The target is the bacterial regulatory protein ArsR.

Target sequence: MQPIRTDTVEDYRRKAKVMKALGHPSRLMIVDELSRGERCVCDLTALVGHDMSTVSKHLSVLREAGIVVDDKRGLQVFYRLKVPCVLNFFKCVDAVLAAK

Starting binder sequence: GASEEELEKMADLMNEEELKETIKFTEELVEGFRKQREKYAKEAEETGSEKAREAARNAAFMAMVYAELLADYQEVLARVKARKAQ

Here is the predicted structure of the unmutated complex.
Amino acid sequence: MQPIRTDTVEDYRRKAKVMKALGHPSRLMIVDELSRGERCVCDLTALVGHDMSTVSKHLSVLREAGIVVDDKRGLQVFYRLKVPCVLNFFKCVDAVLAAK
Amino acid sequence: GASEEELEKMADLMNEEELKETIKFTEELVEGFRKQREKYAKEAEETGSEKAREAARNAAFMAMVYAELLADYQEVLARVKARKAQ
């Protein structure tokens, strides 16, 4: 008989962290933009309309959740999506919001 | 729920207007996933489908996560309002 996996609660906590990171409109805008290619922080700041410090904090939330990864190139930092599965989440959210 | 430190970081990150919009968005997610859970739970009961049962569990998980996040955002809004009243 297989015992209950001891990491099952931790797996759900990791999943919850990812989903919570996506539970913010500005972070969804960032993720959607990154789905079309890597961007520097300055480009993402222009998109979101906040200051660079605010956008960097949003990127930190996404990075700590494992959604994005940074790539330092000299004085600039570029971000890209770590996995392409974000499109499935947007489709899910669109369906959820349309089913009113 | 979020720790005291996480709540303070969120309060530093968002203003009252942004929080109200984010709360509205999160409320819509909670309601939407609760409706999806009900839909798939009924389908699983009627058909015996394991895929529908799993979809219901996933929707229940999503509803729970966003309900928890919603409570965190509501707490953050209260903190932001308190800061402005001082």

Every structure and binding outcome here comes from computation, and none has been measured.

## Design 1

What does E17->K, in the binder's second helix, do to the starting design?

Predicted binding is essentially unchanged. Neither glutamate nor lysine makes a lasting contact with the target, which probably explains why reversing the charge matters so little. The starting design remains the best design so far.

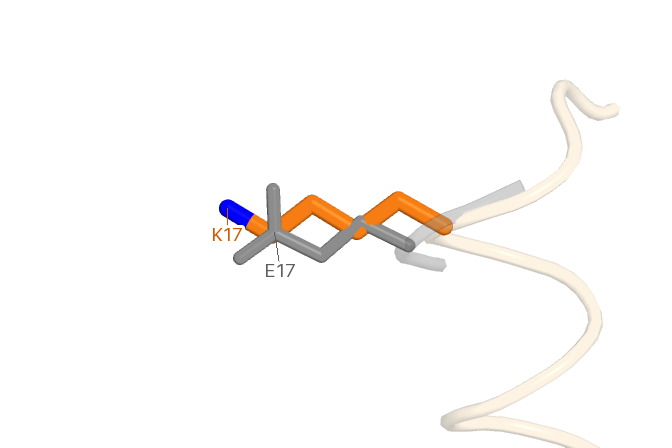
The binder's E17->K, with the old side chain gray and the new one orange; target residues, blue in the close-ups, are too distant to appear here. Dashes in these pictures mark polar contacts in a single prediction; the discussion ignores those that don't recur across predictions.

## Design 2

How does the binder fare with V65->G and Y73->R, both in its third helix?

The pair is predicted to impair binding severely, leaving no reliable pose. V65 rests against the target's A16 and K20, while Y73 hydrogen-bonds to the backbone of target G23. Glycine removes a side chain and tends to destabilize helices, and arginine replaces a ring with a flexible, charged group. Either could be responsible, and neither is kept.

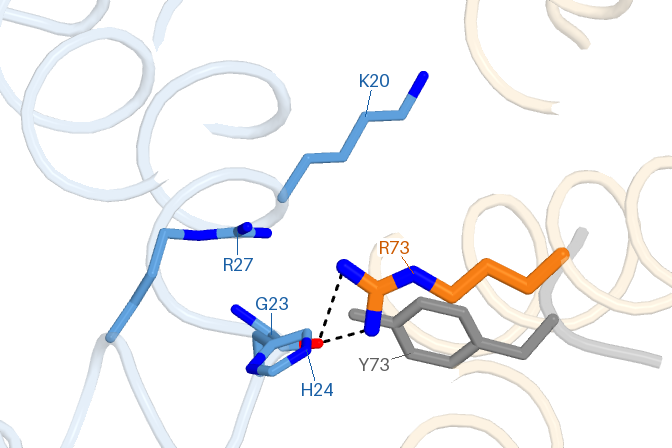
Y73->R beside the target's K20, G23, H24 and R27.

## Design 3

What happens with V65->Y alone?

The modelled interface deteriorates sharply, and the binder can no longer be placed with confidence. Valine is compact, and a tyrosine ring probably cannot fit where it meets the target helix at A16 and K20. Valine stays.

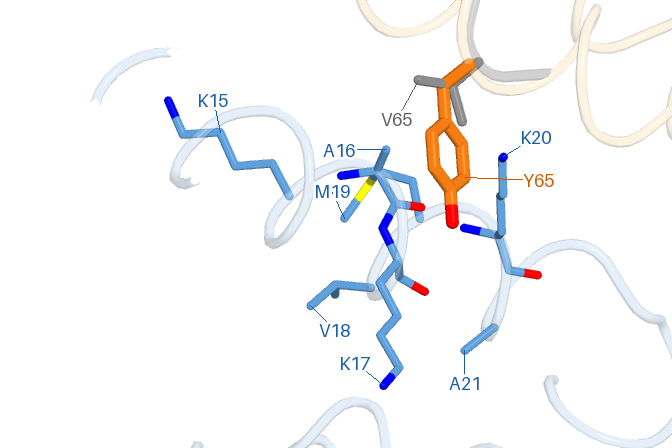
V65->Y laid onto the earlier pose, beside target residues K15 through A21.

## Design 4

How does V65->I combined with Y73->N compare?

It scores below the best design so far. Isoleucine, branched near the backbone like valine, keeps the contacts with target A16 and K20 and also reaches M19. The shorter asparagine loses tyrosine's hydrogen bond to target G23. Elsewhere, binder E18 loses touch with target H50, and binder F61 with target A16. The missing hydrogen bond may contribute, but the substitutions cannot be judged separately, and both are dropped.

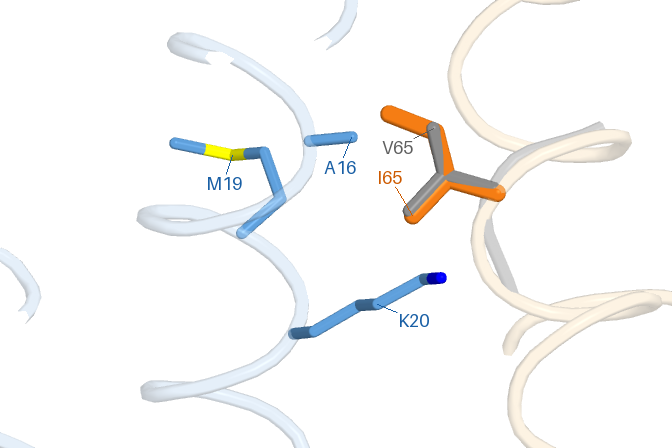
V65->I with the target's A16, M19 and K20.

## Design 5

What follows from E18->N in the second helix and F61->W in the third?

The calculation disfavors the pair. Binder E18 lies against target H50, which the shorter, neutral asparagine only grazes. Tryptophan retains phenylalanine's contacts with target Y12, K15 and A16 and adds M19. That wider reach does not yield a better design, though which substitution is costly remains unclear. Neither is retained.

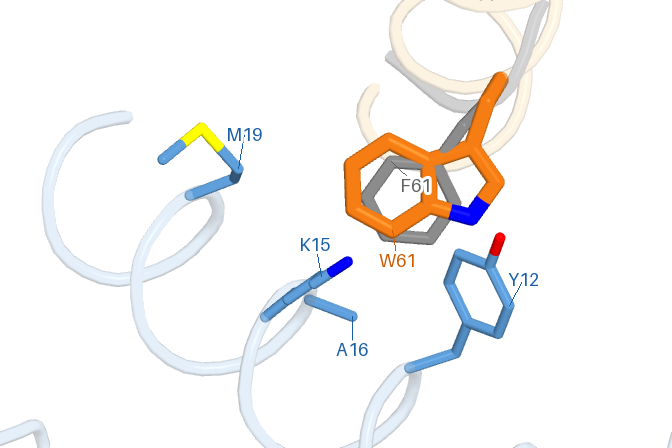
F61->W with the target's Y12, K15, A16 and M19.

## Design 6

How does the second-helix substitution F25->V fare?

It scores far below the best design so far and gives no dependable pose. The ring of binder F25 covers the target's P25 and L28, a nonpolar patch. Valine is also hydrophobic but probably too short to cover that surface, so phenylalanine stays.

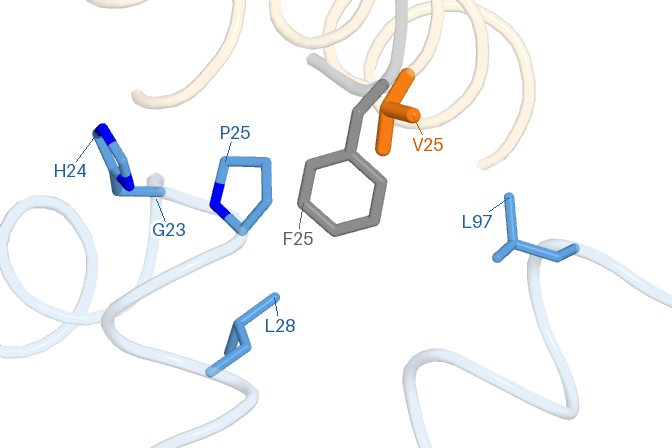
F25->V near the target's G23, H24, P25, L28 and L97.

## Design 7

What is the effect of M62->V with Y73->D, both in the third helix?

Together they are strongly disfavored, and no convincing complex emerges. Binder M62 nestles against target M19 and F89, and valine's branching near the backbone may suit that spot poorly. Aspartate is probably too short to reproduce Y73's hydrogen bond to target G23. Either change could account for the result, and both are discarded.

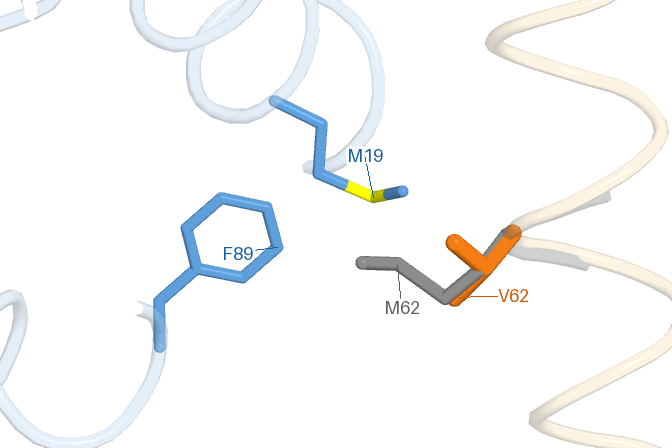
M62->V with the target's M19 and F89.

## Design 8

What does F61->Y do on its own?

It is predicted to impair binding greatly, with no trustworthy pose remaining. Binder F61 sits against target Y12, K15 and A16, and tyrosine adds only a hydroxyl. Bulk alone is a poor explanation, since the larger tryptophan in design 5 still docks. Perhaps the hydroxyl lands where it has no hydrogen-bond partner, but the contacts do not settle this. F61 stays.

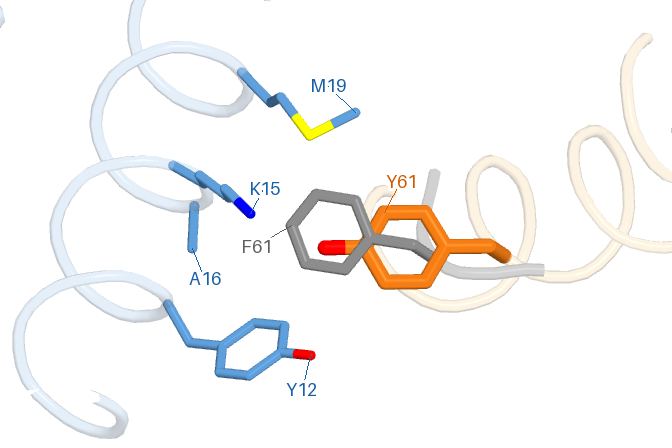
F61->Y with the target's Y12, K15, A16 and M19.

## Design 9

How does F25->T compare with the best design so far?

The modelled interface deteriorates badly, and the binder's placement becomes uncertain. Threonine is about valine's size but more polar. The similar results for both suggest that the target's P25 and L28 need the broad nonpolar face of phenylalanine, which is retained.

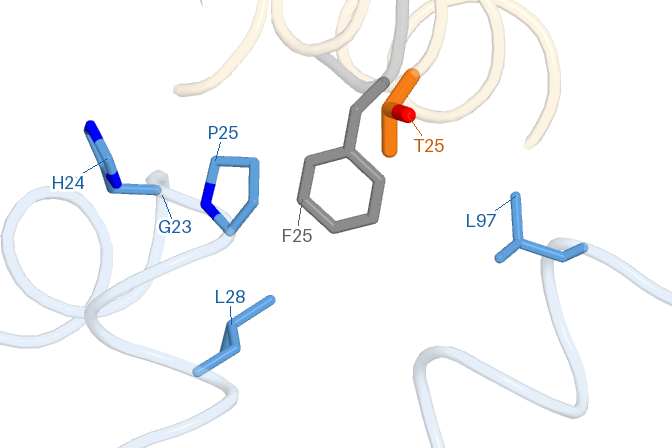
F25->T near the target's G23, H24, P25, L28 and L97.

## Design 10

What comes of E18->D and E28->F, both in the second helix?

This design scores far lower and lacks a reliable pose. Aspartate keeps the charge of E18, which touches target H50, but shortens its reach. Binder E28 only brushes target L97, and phenylalanine puts a large nonpolar ring at this marginal position. The contacts do not reveal which change matters, and the pair is set aside.

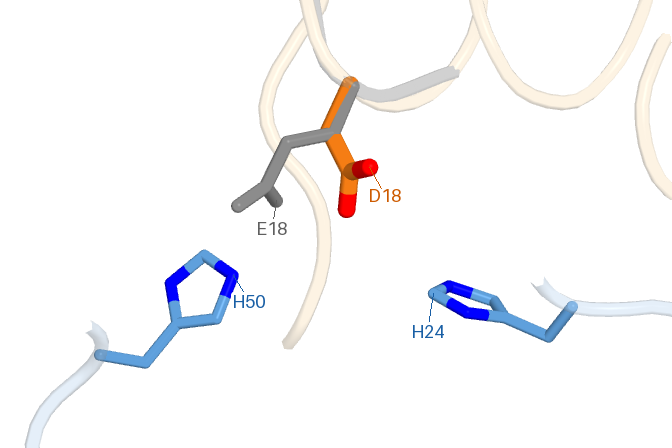
E18->D laid onto the earlier pose, near the target's H24 and H50.

## Design 11

How does the binder respond to L29->A in the second helix and L69->F in the third?

The calculation heavily disfavors the combination and finds no convincing pose. Binder L29 meets target V93, which alanine may be too short to reach. Binder L69 lies against target K20 and G23, where a rigid ring could crowd the backbone. Either effect is plausible, and both leucines stay.

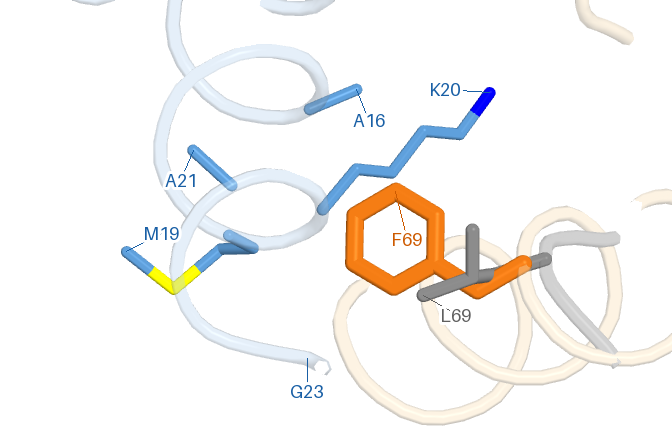
L69->F laid onto the earlier pose, near the target's A16, M19, K20, A21 and G23.

## Design 12

What happens with L13->Q in the first helix and F33->T in the second?

Predicted binding is greatly impaired, with no well-defined complex. Binder L13 contacts target T54, K57 and H58, while binder F33 covers target C92 and V96. Both replacements are polar, and threonine is also much smaller, so hydrophobic packing may suffer at either patch. Neither is carried forward.

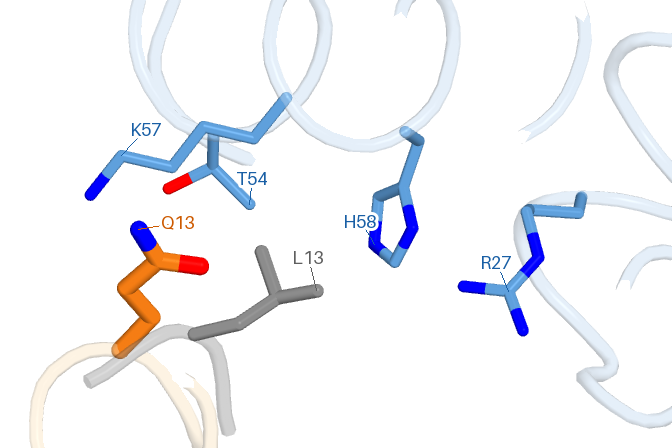
L13->Q laid onto the earlier pose, near the target's R27, T54, K57 and H58.

## Design 13

What does the single substitution V65->L do?

It scores far below the best design so far, and the pose is no longer dependable. Leucine is the same size as isoleucine, which still docks in design 4, but it branches farther from the backbone. The space beside target A16 and K20 therefore seems sensitive to shape as well as size. Valine stays.

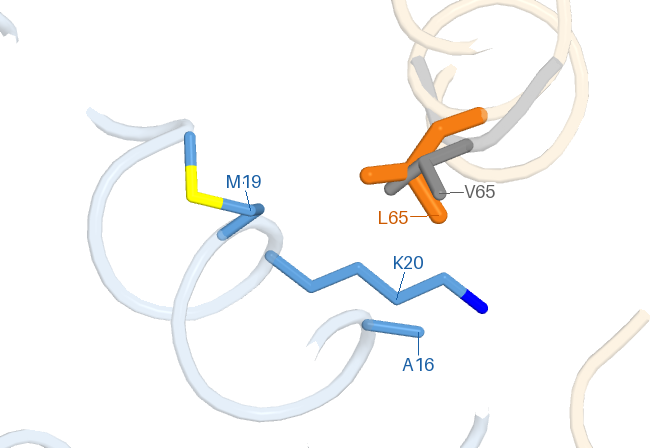
V65->L with the target's A16, M19 and K20.

## Design 14

How do T22->L in the second helix and L69->Y in the third perform?

The modelled interface deteriorates severely, leaving the binder without a clear placement. Binder T22 fits against target H24 and P25, and leucine adds bulk while removing a hydroxyl. Tyrosine brings a ring to where L69 meets target K20 and G23. Crowding at either site is possible, and both substitutions are dropped.

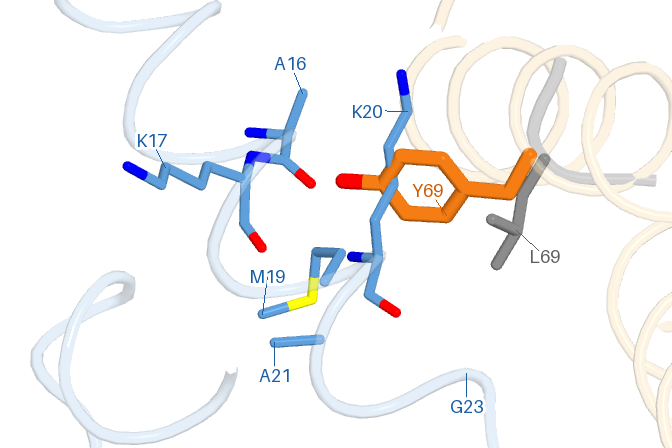
L69->Y laid onto the earlier pose, near the target's A16, K17, M19, K20, A21 and G23.

## Design 15

What is the result of M62->L alone?

It is predicted to improve binding. Methionine touches target M19 and F89, whereas leucine contacts only M19, so the contacts do not explain the gain. Leucine may help because it is less flexible than methionine and, unlike the valine of design 7, well suited to a helix. This becomes the best design so far, and L62 is carried forward.

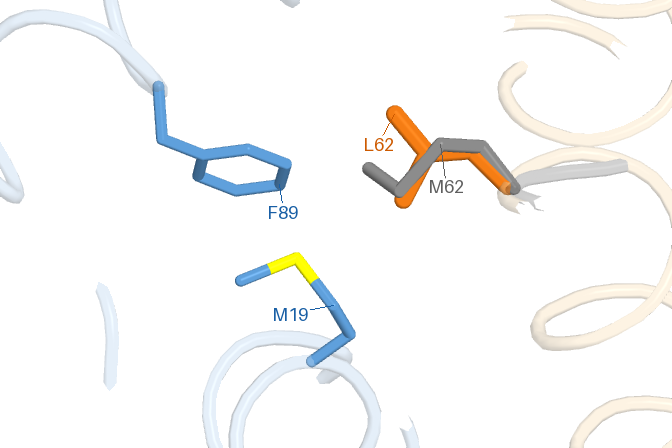
M62->L with the target's M19 and F89.

## Design 16

With L62 in place, what do K9->R in the first helix and E18->D in the second do?

The calculation favors the pair over the best design so far. Binder K9 has no lasting target contact, and arginine only grazes target E64. In the L62 design, binder E18 both rests against and hydrogen-bonds to target H24; aspartate keeps the bond without the packing. Binder T22 gains its own hydrogen bond to H24, while binder E68 stops packing against target K20.

Better polar pairing around H24 may explain the gain, but neither substitution is tested alone. E18->D also appears in design 10, so its effect may depend on the accompanying changes, or E28->F may be the liability there. Both R9 and D18 are carried forward.

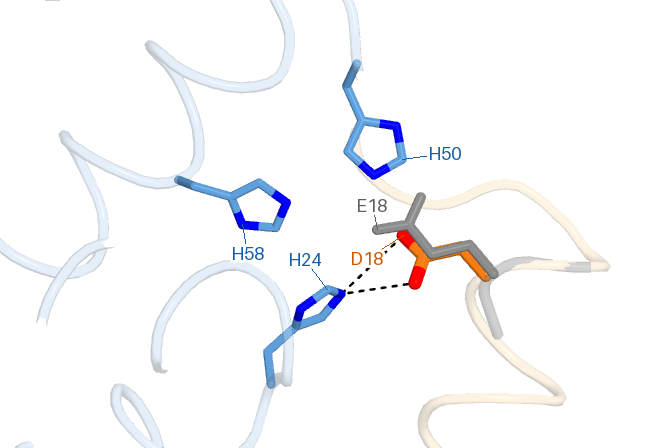
E18->D near the target's H24, H50 and H58.

## Design 17

What happens when Q36->H in the second helix and L69->W in the third are added?

The design scores far below the best design so far, with no credible pose. Binder Q36 only skims target A95 and V96, whereas L69 sits against target K20 and G23. Every aromatic tried at position 69 accompanies a large drop, which suggests crowding, although each comes with a second substitution. Neither change is kept.

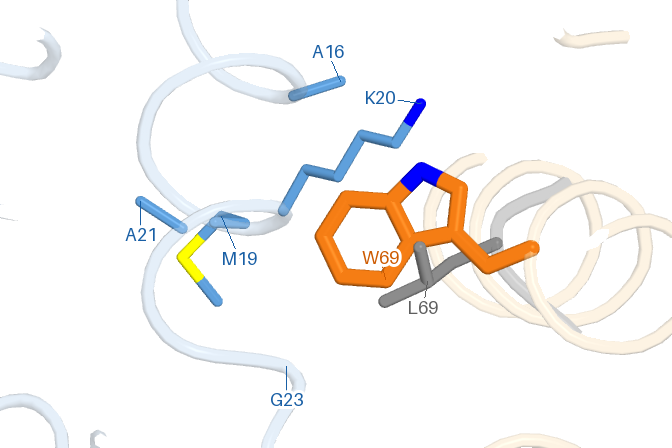
L69->W near the target's A16, M19, K20, A21 and G23.

## What the predictions favor

The best overall is design 16, which carries K9->R, E18->D and M62->L and scores far above the starting design, with a confidently modelled interface.

Final binder sequence: GASEEELERMADLMNEEDLKETIKFTEELVEGFRKQREKYAKEAEETGSEKAREAARNAAFLAMVYAELLADYQEVLARVKARKAQ

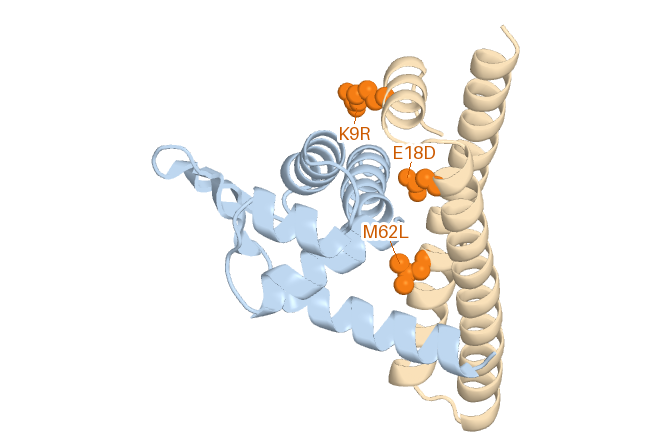
The whole final complex, with the target pale blue, the binder pale orange and the side chains that differ from the start as orange spheres.

The predictions favor closely fitted nonpolar side chains along the binder's third helix: phenylalanine at 61 against target Y12, K15 and A16, leucine at 62 against target M19, and compact valine at 65 against target A16 and K20. Leucine at 69, beside target K20 and G23, also appears preferred. In the second helix, they favor a broad ring at 25 over target P25 and L28. Binder L13, L29 and F33 supply further hydrophobic contact, to the target's T54, K57 and H58, to its V93, and to its C92 and V96, respectively, though they are tested only in pairs.

Polar contacts complete the favored design. Binder D18 and T22 hydrogen-bond to target H24, and binder Y66 and Y73 to the target backbone at M19 and G23. Binder E28 and E68 form salt bridges with target K100 and K20.

The calculations argue most clearly against valine or threonine at binder position 25, tyrosine at 61, and leucine or tyrosine at 65. Paired substitutions also caution against aromatics at 69 and against replacing Y73. Overall, the predictions favor preserving the shape of the hydrophobic contacts and making modest adjustments around them.